Student: How does a binder cover a site where exposed hydrophobic side chains on a sheet and helix lie among arginines, lysines and a polar loop? That is the problem posed by the UPF0250 protein DCR65_05645 from Gammaproteobacteria, and the starting design is a 74-residue minibinder.

Target: MRRRHRPVAELPRIEFPCADYPIKVIGHNVEDFRVRVLTIVRVHAPEVTEMSVSVRDSRQGAFSSVRISIVATGEEQLRALHAALLAEPAVKLVL

Starting binder: QEKAFEAIMEEFAELFGEELNDVGSNFLPEDFVFSEHFYESAKRYIYNIFTERGDSLKAEEVAVNFDKLWEELQ

Computed backbone of the complex, before any changes:
């Protein structure tokens, strides 16, 4: 029986290094929000490029979502990146 | 002050809901409201999505992020 989705103990595990690991950073749409986010991401994932970055603003412009793809090298890197992003006052949520 | 905060948070919920749907959830636009129900539902769905994709670190980090964000926003 071939099923596309299996909700059992056979769930996949991300292997490192993981190219094109997506991150979404949502926060207040302050001036240069994208640049602030990308600066932090580069400290932890130096291979990131501007070409992988896209931005979506909320309907009234109060918030922004910056979507970035990185090369993820390990859990310690991802924990550190998550914490560093959330330490930025403008950042409210990291997906 | 409280009304301005809630209006800002409703706008956040709209962007948040759109980003959740891009990840793989299936919320309707009318579900994008600043409420405990929406945030708890979103937390559960996103945790399951990332877990099923094998990204248990992100699943856990997002769940903690959702809890702290909700506590701060009220």
């Amino acid at each position: 029986m071939r099923r596309r989705h299996r909700p059992v103990a056979e769930l996949p595990r991300i292997e490192f290094p993981c190219a094109d690991y997506p991150i979404k950073v949502i926060g207040h749409n302050v001036e240069d929000f994208r640049v602030r986010v990308l600066t932090i991401v580069r400290v932890h994932a130096p291979e990131v490029t501007e070409m992988s970055v896209s931005v979506r603003d909320s309907r009234q412009g109060a918030f922004s979502s910056v979507r970035i793809s990185i090369v993820a090298t390990g859990e310690e890197q991802l924990r550190a990146l998550h914490a560093a992003l959330l330490a930025e006052p403008a950042v409210k949520l990291v997906l | 002050q409280e009304k301005a905060f809630e209006a800002i948070m409703e706008e956040f919920a709209e962007l948040f809901g759109e980003e959740l749907n891009d990840v793989g959830s299936n919320f309707l636009p009318e579900d994008f409201v600043f409420s405990e129900h929406f945030y708890e539902s979103a937390k559960r769905y996103i945790y399951n999505i990332f877990t099923e994709r094998g990204d248990s670190l992100k699943a856990e980090e997002v769940a903690v992020n959702f809890d702290k964000l909700w506590e701060e926003l009220q």

Tutor: It has to bury nonpolar surface while still giving polar groups partners. Every structure and binding effect here comes from a model's prediction, and none is measured. Each trial mutates the binder and is compared with the running best.

Student: The first trial is Glu19Ile, in helix 1. The glutamate forms salt bridges with target Lys24 and Arg67, hydrogen-bonds to Ser65 and lies against Ile26. What happens?

Tutor: Predicted binding is weaker. Isoleucine packs against target Lys24, Ile26 and Leu95, but that probably cannot repay the lost salt bridges and hydrogen bonds.

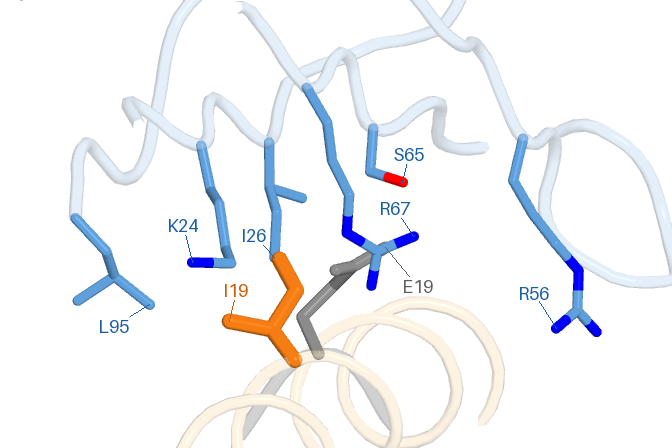
Glu19Ile near target Lys24, Ser65 and Arg67, with the old side chain gray, the new one orange and target residues blue. Each close-up shows one of several predicted models, with close polar atoms joined by dashes; the text goes by what most predictions agree on, which may be fewer bonds.

Student: What about Asp55Asn? This loop aspartate rests against target Ile14 and Tyr21 and hydrogen-bonds to the tyrosine.

Tutor: It is disfavored by the calculation. Asparagine keeps the hydrogen bond and the Ile14 contact but no longer packs on Tyr21. A charged carboxylate may be a better partner for the tyrosine hydroxyl than a neutral amide.

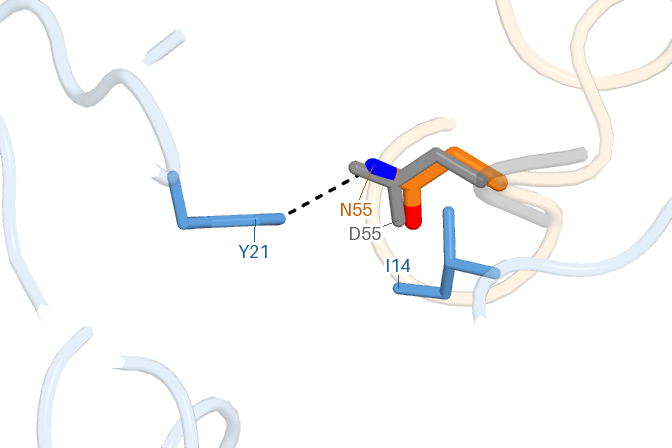
Asp55Asn beside target Ile14 and Tyr21.

Student: And Phe66Ile, in helix 3, where the ring lies against target Leu93 and Leu95?

Tutor: Predicted affinity increases, so this becomes the running best. Isoleucine only grazes target Leu93, while binder Glu61 gains a hydrogen bond to target His82. The smaller side chain may let the helix settle differently, though its own contacts do not explain the gain.

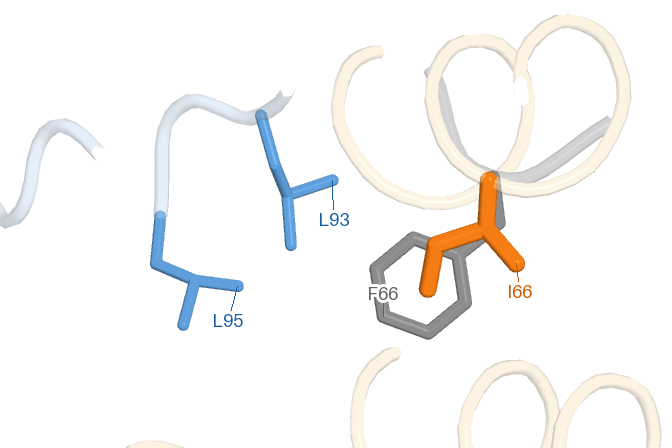
Phe66Ile beside target Leu93 and Leu95.

Student: Phe16Leu replaces a helix 1 ring that also touches target Leu93. How does it fare?

Tutor: This variant is predicted to bind more weakly. Leucine still reaches target Leu93, but binder Glu61 loses its hydrogen bond to target His82. Perhaps the ring's bulk helps position the helices.

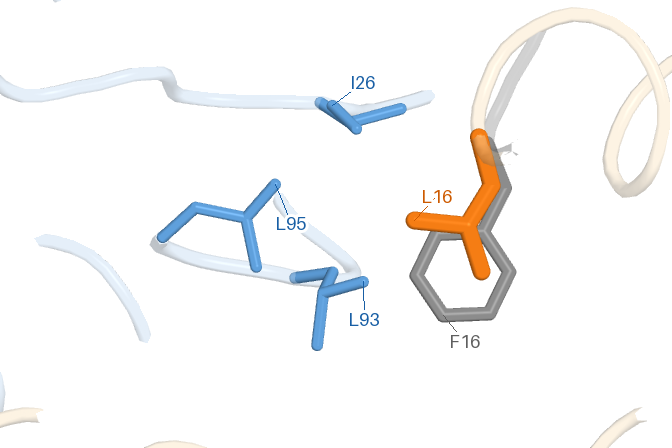
Phe16Leu with target Ile26, Leu93 and Leu95.

Student: What does Leu15Asn do? The leucine, in helix 1, nestles among target Arg56, Ser58, Phe63, Ser64 and Ser65.

Tutor: Predicted affinity decreases sharply. The binder shifts, the asparagine hydrogen-bonds to target Lys24 instead, and binder Glu11 loses its hold on target Ser58. Although many of its neighbors are polar, leucine seems to anchor the helix by covering their nonpolar parts and the Phe63 ring.

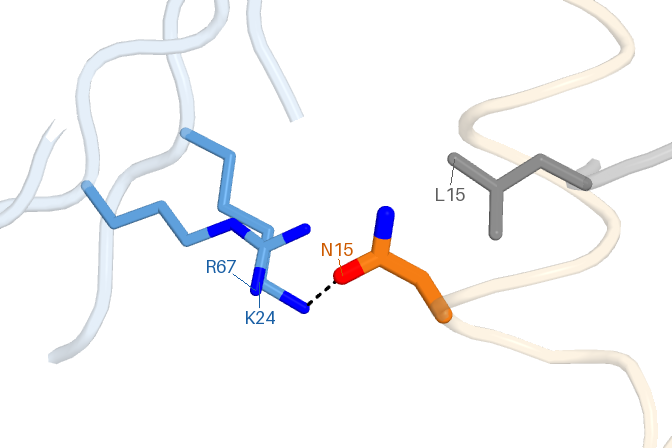
Leu15Asn with target Lys24 and Arg67, the old binder overlaid on the new pose.

Student: Now Lys58Arg, in helix 3. The lysine packs against target Tyr21 and Leu95 and hydrogen-bonds to the backbone of Pro22 and Leu95.

Tutor: The calculation disfavors it. Arginine turns toward target His82 and Val94, hydrogen-bonding to the histidine and the valine backbone, and binder Leu57 loses contact with target Leu78. The charge is unchanged, so the cost probably comes from leaving the lysine's site.

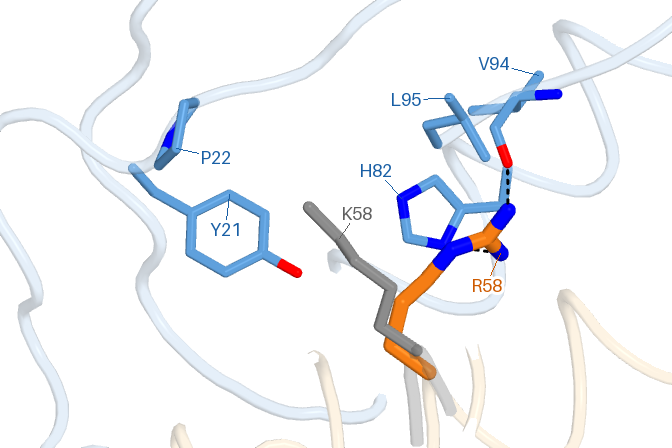
Lys58Arg among target Tyr21, Pro22, His82, Val94 and Leu95.

Student: What of Ser56Asn, in helix 3, where serine just brushes target Arg13?

Tutor: Predicted binding is essentially unchanged, and serine stays. Asparagine makes the same glancing contact, which suggests that neither contributes much.

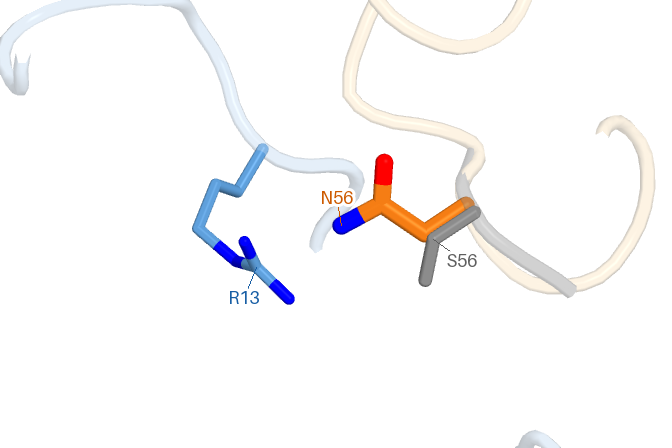
Ser56Asn near target Arg13.

Student: Then Gly54Val. This loop glycine makes backbone-to-backbone hydrogen bonds with target Pro12 and Ile14.

Tutor: Predicted binding is far weaker, and the model cannot place the binder reliably, leaving no new contacts to interpret. Glycine permits close approach and unusual backbone angles, and a branched valine probably obstructs one or both.

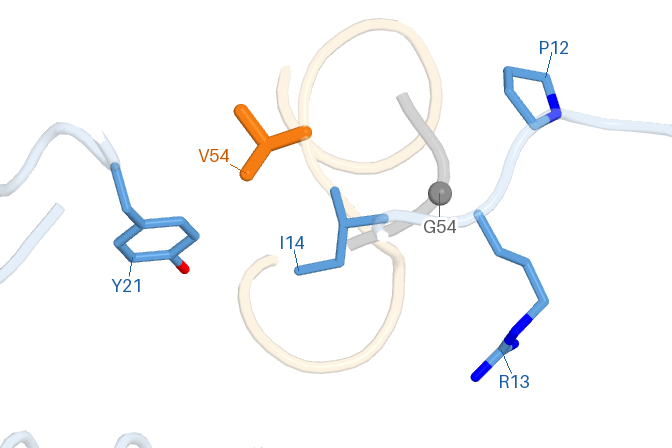
Gly54Val overlaid on the earlier pose, beside target Pro12, Arg13, Ile14 and Tyr21.

Student: How about Glu11Arg, in helix 1? The glutamate hydrogen-bonds to target Ser58 and to the backbone of Gln60, Gly61 and Ala62.

Tutor: Predicted affinity decreases. Arginine lies along the target's sheet, bonding to the backbone of Arg56, Asp57 and Phe63, while binder Ile8 and Phe12 lose contact with that phenylalanine. The target loop likely offers hydrogen-bond donors, which suit a carboxylate and which arginine cannot satisfy.

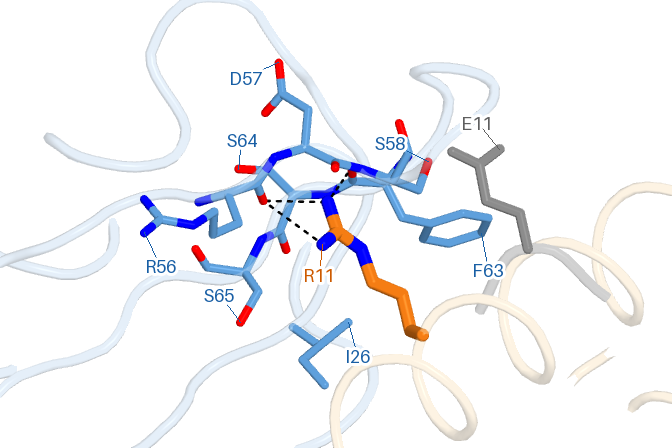
Glu11Arg with target Arg56, Asp57, Ser58 and Phe63, the old binder overlaid on the new pose.

Student: And Asp55Lys, replacing the aspartate that touches target Ile14 and hydrogen-bonds to Tyr21?

Tutor: It is strongly disfavored by the calculation, and no dependable bound arrangement emerges. Together with the asparagine result, this suggests a preference for a short, negative hydrogen-bond acceptor, and lysine has none of those traits.

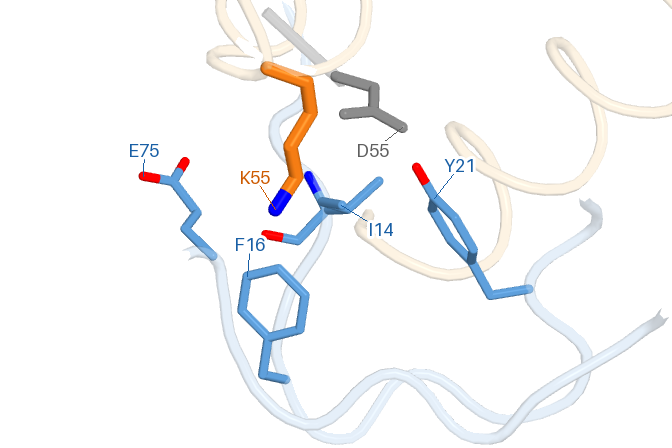
Asp55Lys overlaid on the earlier pose, near target Ile14, Phe16, Tyr21 and Glu75.

Student: Glu11Asp shortens the side chain that binds target Ser58 and the loop backbone from Gln60 to Ala62. What follows?

Tutor: It is predicted to bind more tightly and joins Phe66Ile in the running best. Aspartate keeps the bonds to target Ser58, Gln60 and Ala62, trades the backbone of Gly61 for that of Arg59, and packs against Phe63. The shorter arm may hold the carboxylate in the loop with less flexibility to give up.

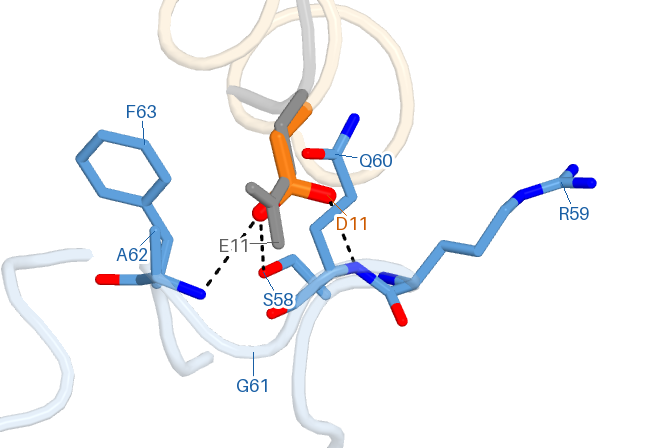
Glu11Asp beside the target stretch from Ser58 to Phe63.

Student: What about Ser25Pro, at a loop position with no lasting contact with the target?

Tutor: Predicted binding weakens. Proline makes no lasting contact either, but binder Leu20 comes away from target Leu95. Restricting the loop's backbone may disturb the nearby end of helix 1.

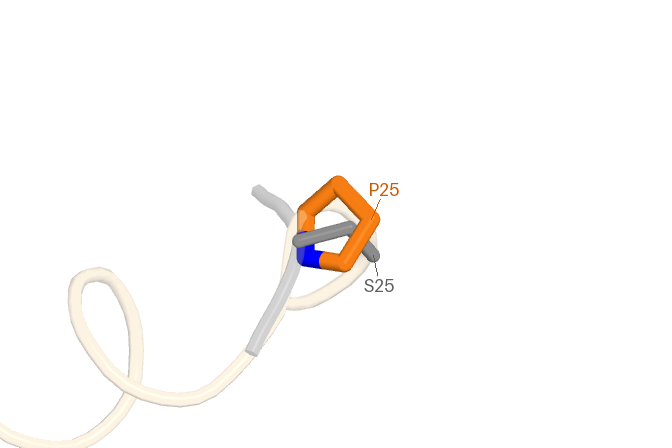
Ser25Pro, with no target residue close enough to draw.

Student: Next is Leu15Glu. In the running best, the leucine touches target Ile26, Arg56, Ser58 and the stretch from Phe63 to Ser65.

Tutor: The variant is predicted to bind much more weakly. The binder shifts as glutamate forms a salt bridge with target Lys24, and binder Asp11 loses hydrogen bonds to the target loop. As with asparagine, a polar group apparently cannot replace the hydrophobic anchor.

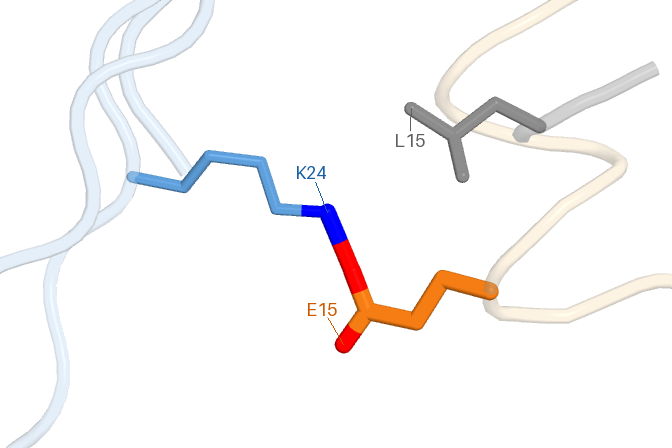
Leu15Glu with target Lys24, the old binder overlaid on the new pose.

Student: And Glu19Leu, replacing the glutamate that pairs with target Lys24, Arg67 and Ser65?

Tutor: Predicted affinity decreases steeply. Leucine touches target Lys24, Ile26 and Leu95, just as isoleucine does, and binder Asp22 also loses its salt bridge to that lysine. Both nonpolar replacements falling short suggests that this basic patch needs the negative charge.

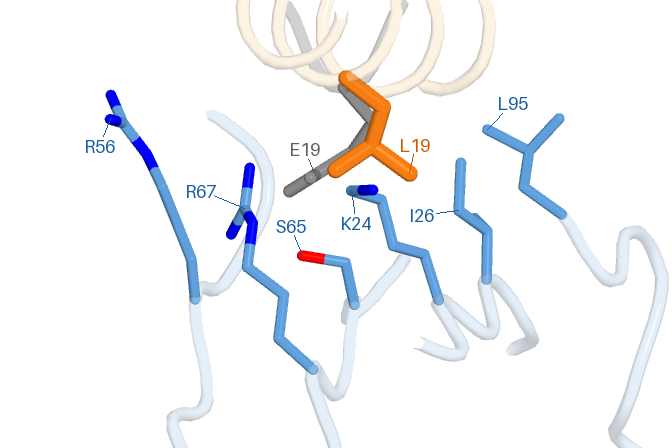
Glu19Leu among target Lys24, Ile26, Arg56, Ser65, Arg67 and Leu95.

Student: How does Glu61Leu fare, in helix 3? The glutamate starts out with a salt bridge to target Arg79, but in the running best it only packs against His82.

Tutor: It is favored by the calculation and is carried forward. Leucine also packs against target His82, and binder Leu69 now reaches target Leu93. Unlike Glu19, this glutamate has no salt bridge left to lose, so leucine can probably cover the histidine without the cost of pulling a charge out of water.

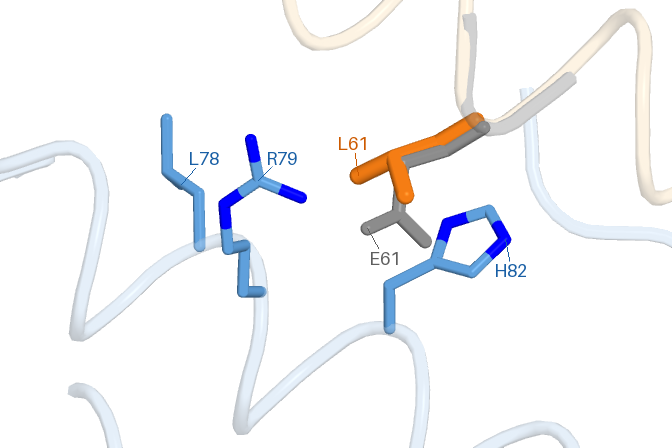
Glu61Leu near target Leu78, Arg79 and His82.

Student: What does Ser35Pro do? This loop serine has no persistent partner on the target.

Tutor: Predicted binding is much weaker. Proline has no such partner either, yet binder Phe12 loses target Lys92, and binder Glu14 swaps its salt bridge with target Arg59 for a backbone hydrogen bond. These changes hardly explain so large a drop, but proline may distort the loop and misalign the helices.

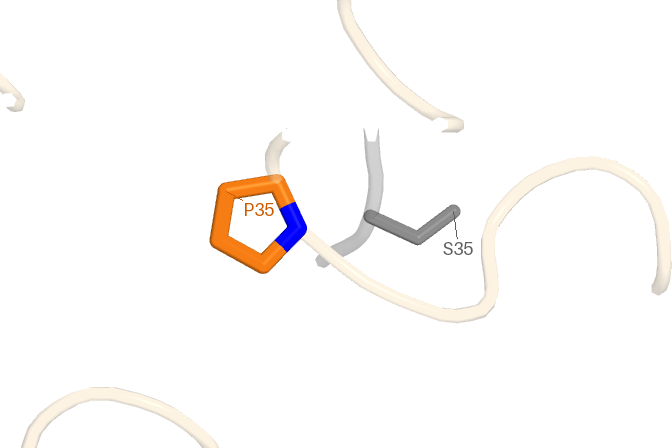
Ser35Pro, with no target residue near enough to show.

Student: What about Lys58Arg on the present running best, where lysine packs against target Tyr21 and Leu95 and bonds to the Pro22 backbone?

Tutor: Predicted affinity is about the same, so lysine stays. Here arginine remains against target Tyr21 and bonds to the backbone of Pro22 and Leu95, though binder Asp22 loses salt bridges to target Arg56 and Arg67. Staying in the lysine's site may be why it avoids the earlier penalty: a mutation's effect can depend on the surrounding design.

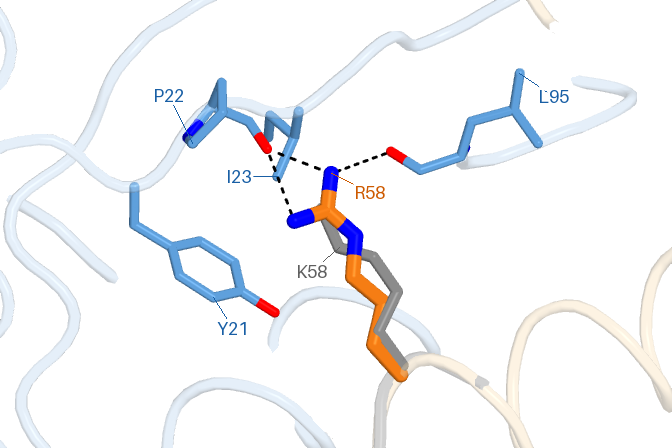
Lys58Arg with target Tyr21, Pro22, Ile23 and Leu95.

Student: Which design comes out best overall?

Tutor: The one carrying Phe66Ile+Glu11Asp+Glu61Leu. It is predicted to bind far more tightly than the starting design, and its interface is modelled with confidence.

Final binder: QEKAFEAIMEDFAELFGEELNDVGSNFLPEDFVFSEHFYESAKRYIYNIFTERGDSLKAELVAVNIDKLWEELQ

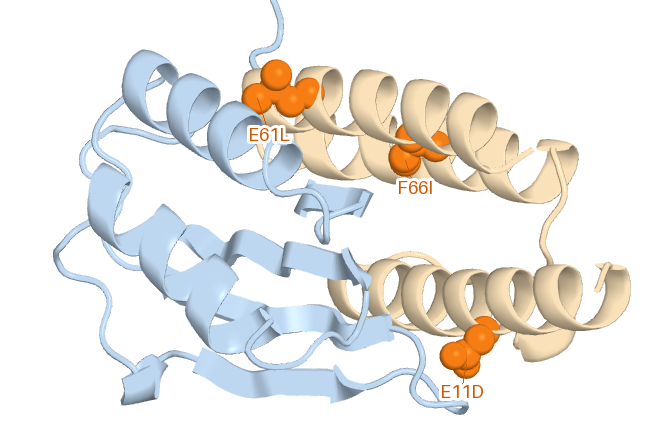
The final complex, with the target pale blue, the binder pale orange and the side chains that differ from the start as orange spheres.

Student: So what does this target want from a binder?

Tutor: On helix 1, the predictions favor a hydrophobic Leu15 against target Phe63 and its neighbors, and the aromatic Phe16 over leucine beside target Leu93. They also favor acids where partners are waiting: a short Asp11 in the target loop after Ser58, and Glu19 facing target Lys24, Arg56 and Arg67.

Before helix 3, they favor Gly54 for backbone pairing with target Ile14, and Asp55 for target Tyr21. On that helix, they favor keeping Lys58 by the backbone of target Pro22, a nonpolar Leu61 against target His82, and isoleucine over phenylalanine at binder position 66.

The changes they disfavor in the binder are polar residues at 15, nonpolar ones at 19, positive charge at 11 or 55, even a neutral amide at 55, and valine at 54. Proline at 25 or 35 is also best avoided, although those loop positions make no steady contact with the target.